Student: A tyrosine flanked by arginines sits in the middle of this site on the bacterial mercuric resistance operon regulatory protein.

The target is: MRSSEVATQSGVNVQTLRYYERRGLLEEPPRSGSGYRAYPADAVAVVRFIKRAQEHGFTLDEIEELLHLADGGPDDCVAARELAAAKMAHLAEKIADLQRMQRSLAELVTTCDLPRADRCCPLIQTLHDEGETR

The starting minibinder is: SPRWMRILLRNPGLMSRFMRVLAAVRAGRDDDEDSDDIIDDLLAEAEQLFDEEDILEMLRFLNRAA

Predicted complex (target, then binder):
Amino acid sequence: MRSSEVATQSGVNVQTLRYYERRGLLEEPPRSGSGYRAYPADAVAVVRFIKRAQEHGFTLDEIEELLHLADGGPDDCVAARELAAAKMAHLAEKIADLQRMQRSLAELVTTCDLPRADRCCPLIQTLHDEGETR
Amino acid sequence: SPRWMRILLRNPGLMSRFMRVLAAVRAGRDDDEDSDDIIDDLLAEAEQLFDEEDILEMLRFLNRAA
């Protein structure tokens, strides 16, 4: 497969494929007789894996580790589980933070449920007053 | 302005390589053999001056410029 075909099917660009090669996440493909990169058919699956792992908050260094562990036996499965568990704990902290933010906004929205005849929204007023705080 | 753009502005060689890749992207020629060397040249220099997040932001910009 050509670079543009892999990029299109993986939802990345050609420059990102080249960066993944340089980082060692994707093997450099052989060149065709015409000199273009000839990616193996499984390259799309590898790039999609890298994309999904980035979406789950893994760094490229962590993704490199996951790719090596995926090729190993049962002992490497334990290491992959430990890496995933650490990431789950980090995500739980982020979720708790987002829930605190959501509750804070819900309280502001509740103050805006009052009848609005002849008055400004309390949220807008609060933001306006913050600009004048001394 | 993004940190990766400020670094580009301070580094004429890196800016030149970026503009060549950007021109190839806008022309739809970023996947041909002539573009291989300019892409590798950009990435090799960017790896010396950018951290990973700066590189990923630059790559996202190039993707949107197509």

How do they meet?

Tutor: That tyrosine is target Tyr19, and binder Leu43, Glu47, Ile55, Leu56 and Leu59 gather around it from helices 3 and 4. Acidic binder residues pair with the surrounding arginines. Every structure and outcome here comes from calculation, and none from measurement.

Student: The first round mutates the binder with D41A and L56M. What happens?

Tutor: The pair is predicted to be advantageous and becomes the parent sequence, the basis for further mutations. Position 41 has no stable target contact either way, and flexible Met56 rests on target Tyr19 as leucine does. The contacts don't explain the gain.

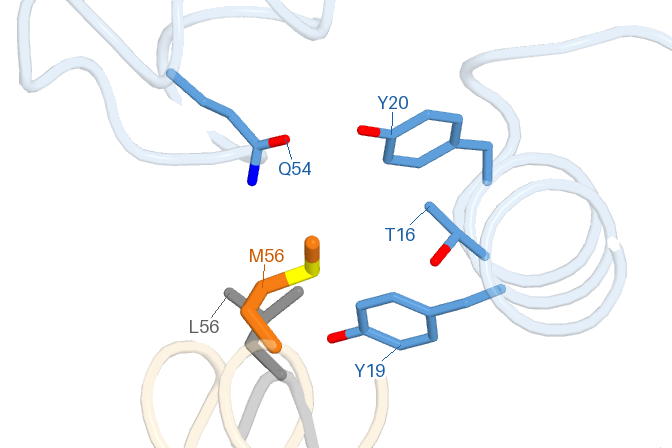
L56M near target Tyr19 and Gln54, with the old side chain gray, the new one orange and target residues blue. The close-ups each come from a single predicted structure, whose polar contacts are dashed; the text goes by what most predictions agree on, which may be fewer bonds.

Student: What about D36E, E52A and I55S?

Tutor: The calculation disfavors them. Glu36 keeps the arginine salt bridges and Ser55 still meets target Tyr19, though binder Glu47 loses that ring. Ala52 gives up a salt bridge to target Arg23 and a hydrogen bond to the Leu60 backbone, a plausible cost.

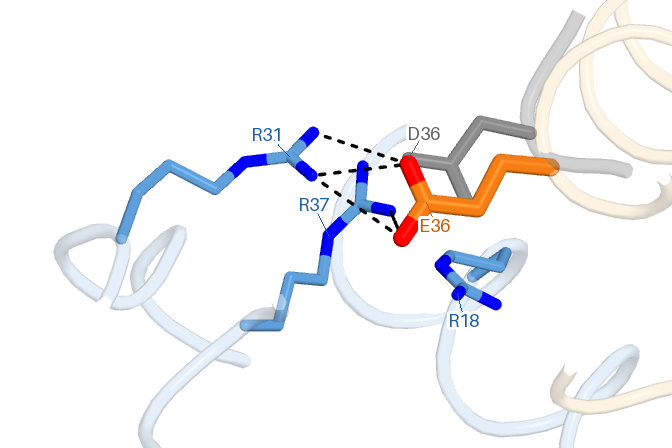
D36E with target Arg18, Arg31 and Arg37.

Student: And D36E with D31E and N63K?

Tutor: This set is favored, and all three join the parent sequence. In the binder's loop, Glu31 keeps hydrogen bonds to target Ser4 but loses Arg2 and Ser3. Glu36 bridges target Arg31 and Arg37, releasing Arg18, while Lys63 reaches target Val12 as well as Asn13. No single mutation can take the credit.

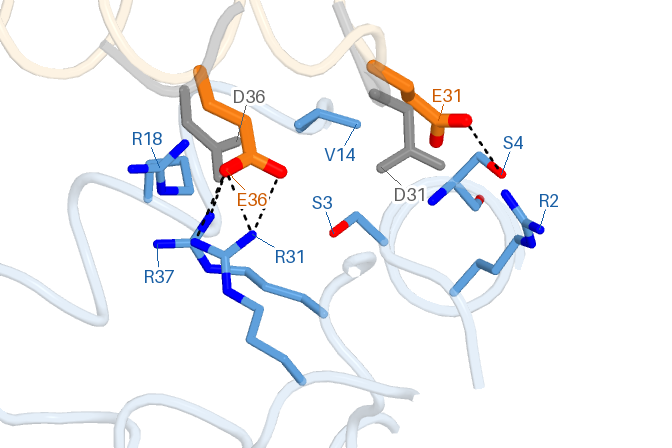
D31E and D36E with target Arg2, Ser4, Arg18, Arg31 and Arg37.

Student: How do E36Q, E52Y and K63G fare?

Tutor: They are predicted to be very damaging, leaving no reliable binding arrangement. Two carboxylates that pair with target arginines disappear, and glycine removes the side chain lying against target Val12 and Asn13.

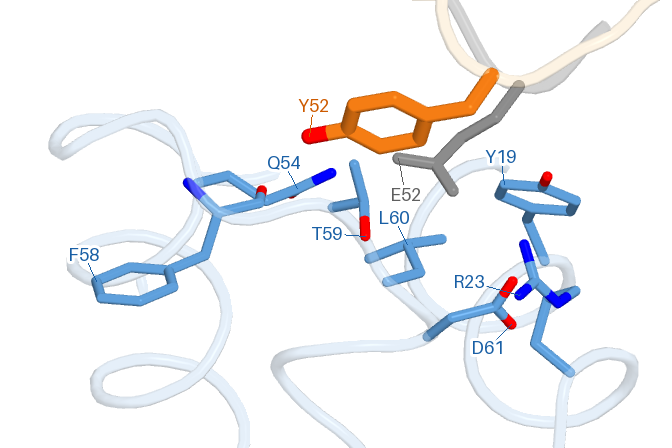
E52Y overlaid on the parent's pose, near target Arg23 and Leu60.

Student: What of E31L, E33Y and K63R?

Tutor: The calculation strongly disfavors them and cannot place the binder with confidence. Leucine cannot reproduce Glu31's side-chain hydrogen bonds to target Ser4. That may matter more than replacing Glu33, which only grazes the target, or exchanging positive residues at 63.

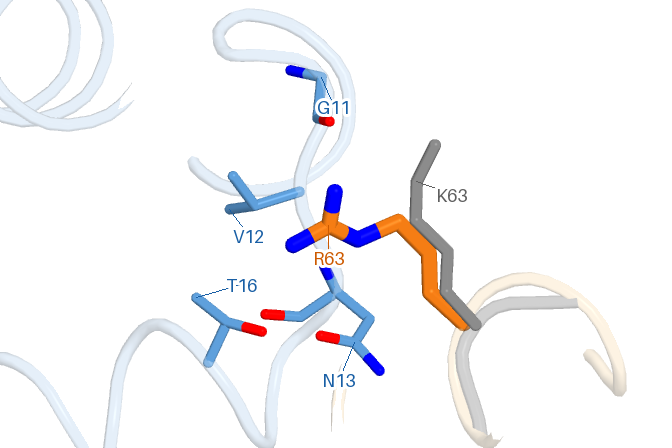
K63R overlaid on the parent's pose, near target Gly11, Val12 and Asn13.

Student: Suppose the mutations are E31I, E36K and L59N.

Tutor: Severe damage is predicted, with no dependable complex. Lys36 would face the like charges of target Arg31 and Arg37, Ile31 has no polar tip for target Ser4, and Asn59 puts an amide where leucine covers target Tyr19.

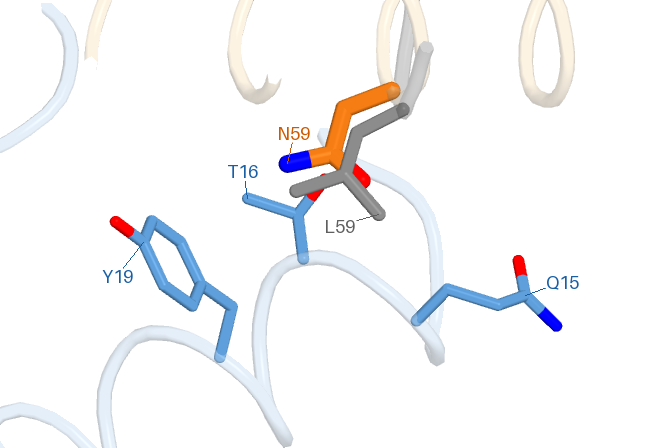
L59N overlaid on the parent's pose, beside target Gln15, Thr16 and Tyr19.

Student: What do M19Q, I38K and I39T do?

Tutor: They are favored and enter the parent sequence. Binder positions 19 and 38 make no lasting target contact, and Thr39 takes over isoleucine's packing against target Gln15 and Arg18. In the loop, Asp30 gains target Val14, and Glu31 gains target Arg2 and the Ser3 backbone. Trading hydrophobic side chains for polar ones may help the loop settle, but their separate effects are unknown.

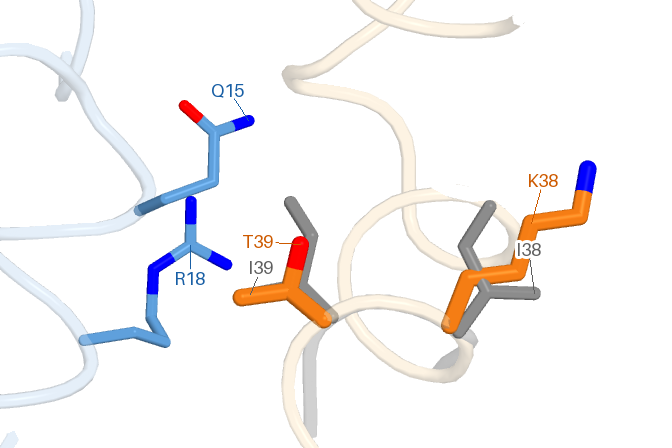
I39T and I38K with target Gln15 and Arg18.

Student: And R17H with D37R?

Tutor: These are predicted to be tolerated, with no clear gain, so the parent sequence stays. Neither position engages the target before or after, although binder Asp30 loses its hydrogen bond to target Gln15.

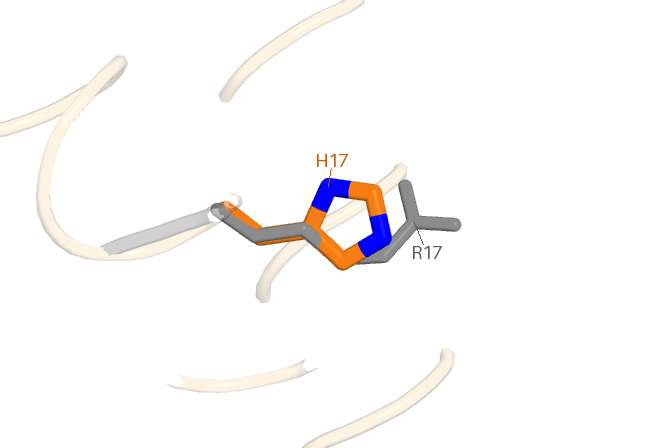
R17H, with no target residue near enough to draw.

Student: What about L59F and L62H, in helix 4?

Tutor: They are strongly disfavored, and the binder's placement becomes uncertain. Leu59 fits against target Gln15, Thr16 and Tyr19, where a rigid ring may be too bulky. Leu62 only skims the target, but its replacement could contribute.

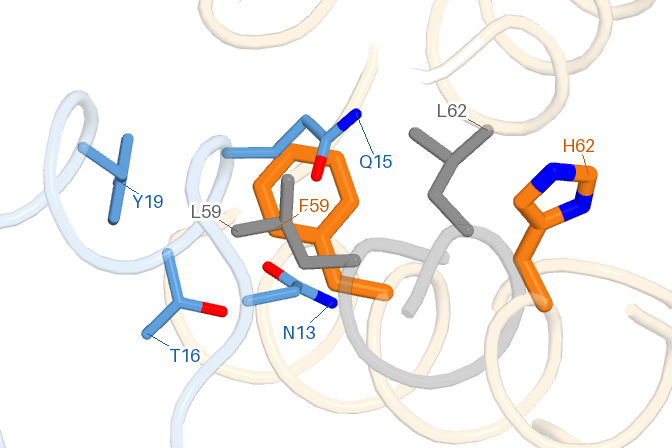
L59F and L62H with target Asn13, Gln15, Thr16 and Tyr19.

Student: How does a round of E31A, L43K and E52A turn out?

Tutor: It is predicted to be highly damaging, and no trustworthy pose emerges. The alanines strip polar links to target Arg2, Ser4 and Arg23. Lys43 would bring positive charge to leucine's place between target Arg18 and Arg22.

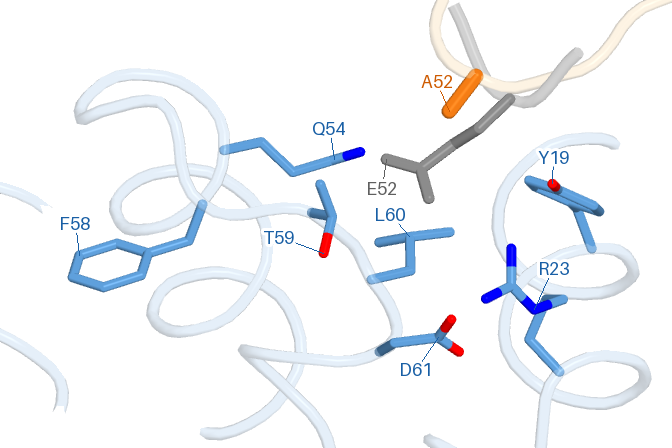
E52A overlaid on the parent's pose, near target Arg23, Thr59 and Leu60.

Student: And E36K, E52D and M56F?

Tutor: The calculation heavily disfavors these, finding no convincing complex. Lys36 reverses a charge facing target arginines. Shorter Asp52 may not reach target Arg23, and Phe56 may crowd methionine's spot by target Tyr19 and Gln54.

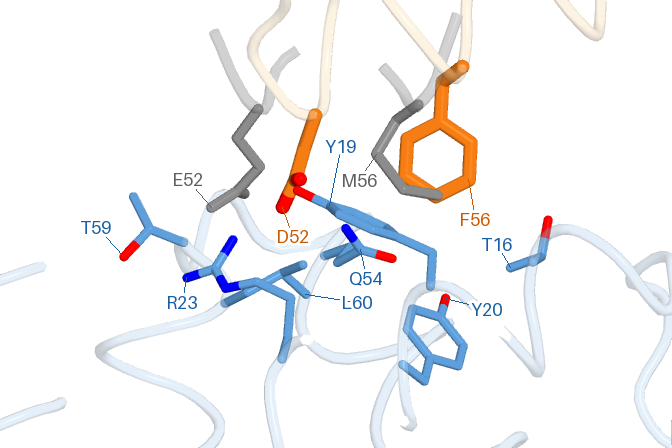
E52D and M56F overlaid on the parent's pose, near target Tyr19, Arg23 and Gln54.

Student: What follows from E36D, A44G and L59F?

Tutor: The combination is predicted to be very damaging, although each mutated position keeps its partners. Elsewhere, binder Asp30 loses its bond to target Gln15, and packing on target Arg2 and Arg18 diminishes, despite new contacts with target Arg22 and Arg31. Phenylalanine may shift the fit, or glycine may loosen helix 3.

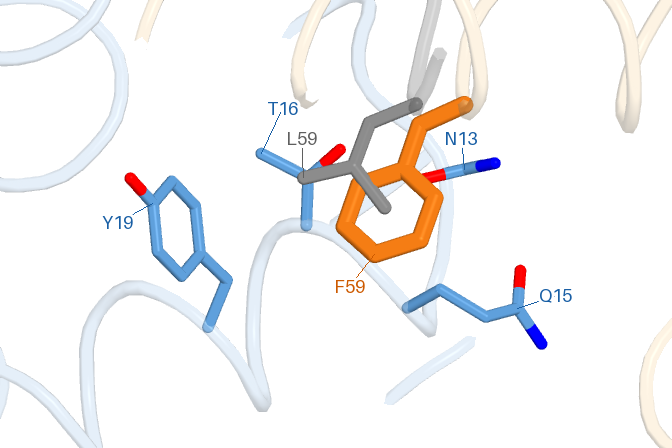
L59F with target Asn13, Gln15, Thr16 and Tyr19.

Student: How about V21Y, L43W and E52Q?

Tutor: These are strongly disfavored, with the docking left unresolved. Tryptophan may overfill Leu43's space against target Arg18, Tyr19 and Arg22, and neutral Gln52 cannot form a salt bridge. Binder Val21 has little contact to lose.

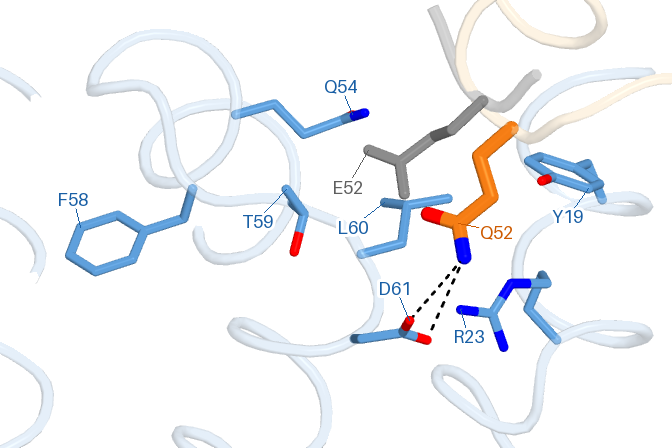
E52Q with target Tyr19, Arg23 and Leu60.

Student: And L43Q, I55P and K63S?

Tutor: Heavy damage is predicted, without a credible pose. Leu43 and Ile55 both lie on target Tyr19; glutamine is more polar, and proline may disrupt helix 4. Serine probably lacks lysine's reach toward target Gly11 through Asn13.

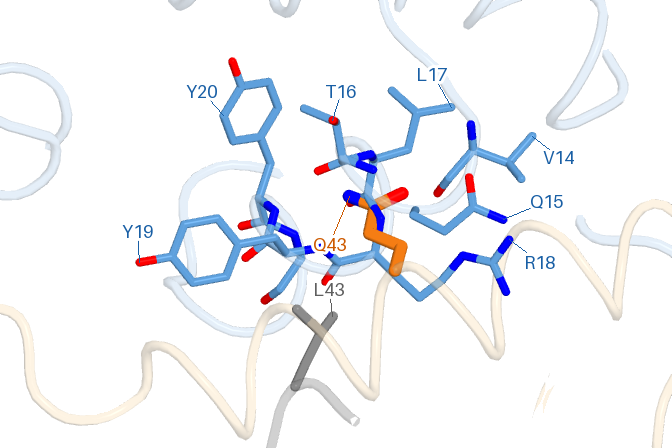
L43Q overlaid on the parent's pose, near target Arg18 and Tyr19.

Student: What happens with V25Y, D30I and E36W?

Tutor: The calculation disfavors them sharply and settles on no firm arrangement. Isoleucine cannot mimic Asp30's hydrogen bonding to target Gln15, and tryptophan forfeits the bridges to target Arg31 and Arg37. Tyr25 adds bulk at the margin.

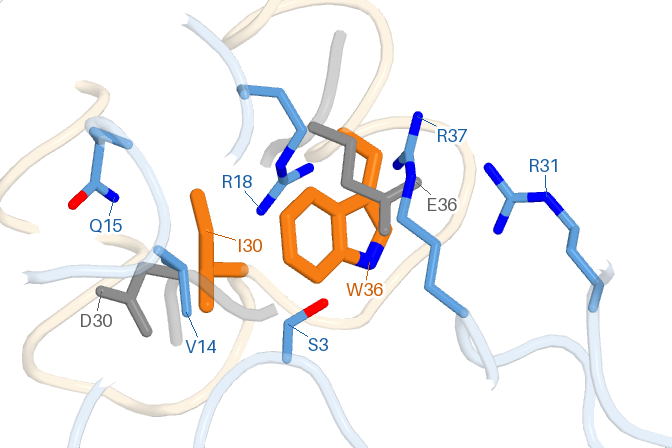
E36W and D30I overlaid on the parent's pose, near target Gln15, Arg31 and Arg37.

Student: And with D30S, E52Q and K63R?

Tutor: That round is disfavored. Ser30 still bonds to target Gln15 but leaves Val14. Gln52 holds the target's Leu60 backbone and adds Asp61, yet loses the Arg23 salt bridge. Arg63 bonds to the target's Gly11 backbone but approaches its positive Lys51. The new hydrogen bonds may not repay the poorer charge pairing.

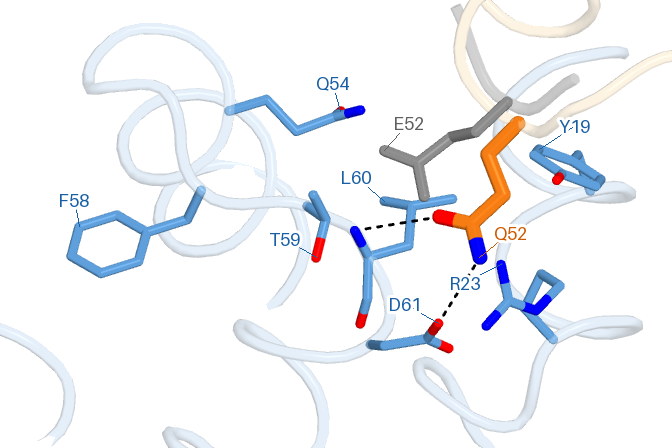
E52Q with target Arg23, Leu60 and Asp61.

Student: What is the verdict on E31K and L62E?

Tutor: They are predicted to be severely damaging, and the binding geometry is uncertain. Glu31 nestles among target Arg2, Ser3, Ser4 and Tyr36, where lysine would probably be repelled. Glu62 also puts charge at a formerly hydrophobic edge position.

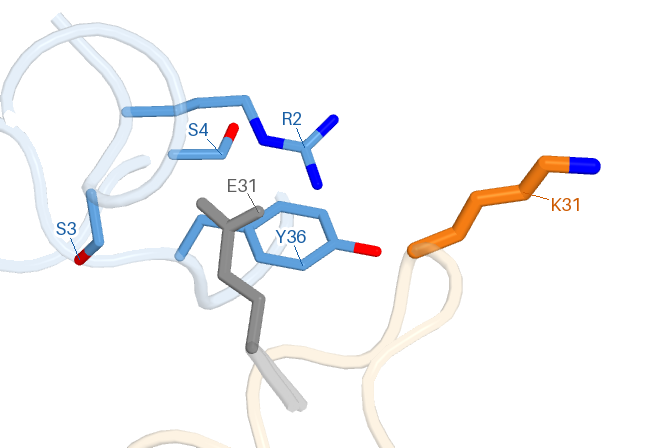
E31K overlaid on the parent's pose, among target Arg2, Ser3, Ser4 and Tyr36.

Student: How do V25Y, T39S and A44Y compare?

Tutor: They are strongly disfavored. Ser39, a methyl group smaller, nearly lets go of target Gln15 and Arg18, and binder Asp30 loses its hydrogen bond. Tyr25 gains target Asn13, while Tyr44, like alanine, only brushes target Arg22. Binder Lys63 bonds to target Gly11 but nears Lys51. Looser contact around Gln15 is one possible cause.

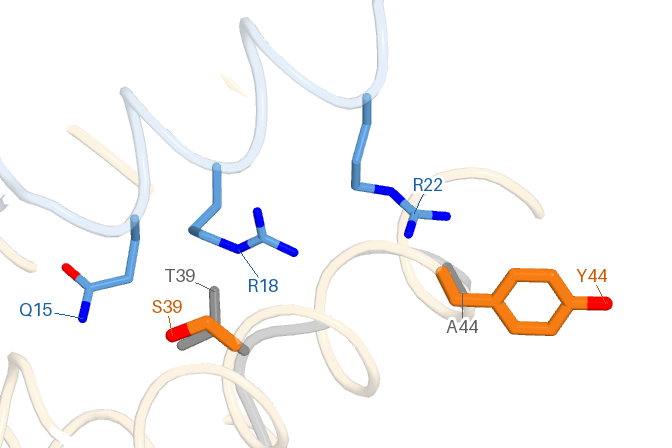
T39S and A44Y with target Gln15, Arg18 and Arg22.

Student: What about D30Q, E36D and L59A?

Tutor: These are predicted to be damaging. Ala59 retains the backbone hydrogen bond to target Asn13 but no longer covers Gln15, Thr16 and Tyr19. Gln30 hardly reaches the target, and binder Glu31 loses target Ser3. Asp36 keeps its salt bridges, so the other mutations seem likelier causes.

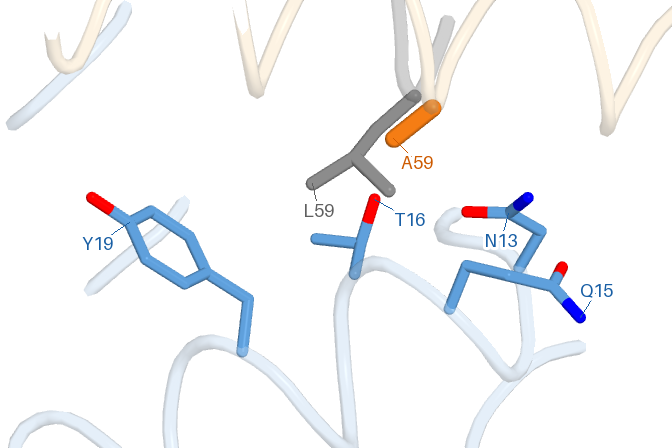
L59A with target Asn13, Gln15, Thr16 and Tyr19.

Student: Which design comes out on top?

Tutor: The parent sequence from round seven, carrying M19Q, D31E, D36E, I38K, I39T, D41A, L56M and N63K. It is strongly favored over the start, and its interface is confidently predicted.

Its sequence is: SPRWMRILLRNPGLMSRFQRVLAAVRAGRDEDEDSEDKTDALLAEAEQLFDEEDIMEMLRFLKRAA

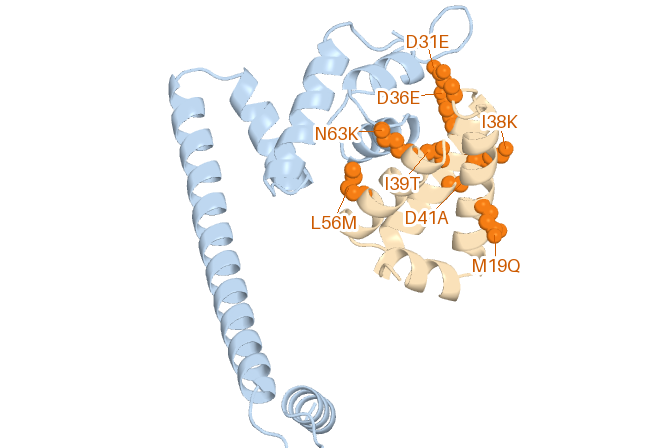
The final complex, with the target pale blue, the binder pale orange and side chains that differ from the start as orange spheres.

Student: So what does this target want from a binder?

Tutor: The predictions favor a hydrophobic center surrounded by acids. Binder Leu43, Ile55, Met56 and Leu59 cover target Tyr19 with medium-sized, nonaromatic side chains. Around them, Glu31 pairs with target Arg2 and bonds to Ser3 and Ser4, an acid at 36 bridges target Arg31 and Arg37, Glu47 meets target Arg22, and Glu52 links target Arg23 with the Leu60 backbone. Small polar Asp30 and Thr39 attend to target Gln15, while long Lys63 lies along the target's Gly11 to Asn13 loop.

The predictions disfavor designs that neutralize or reverse the acids at binder positions 31, 36 and 52, or replace the leucines at 43 and 59 with aromatic or polar residues, or shrink Leu59 to alanine. Because mutations always come in groups here, each preference at a single position remains an inference.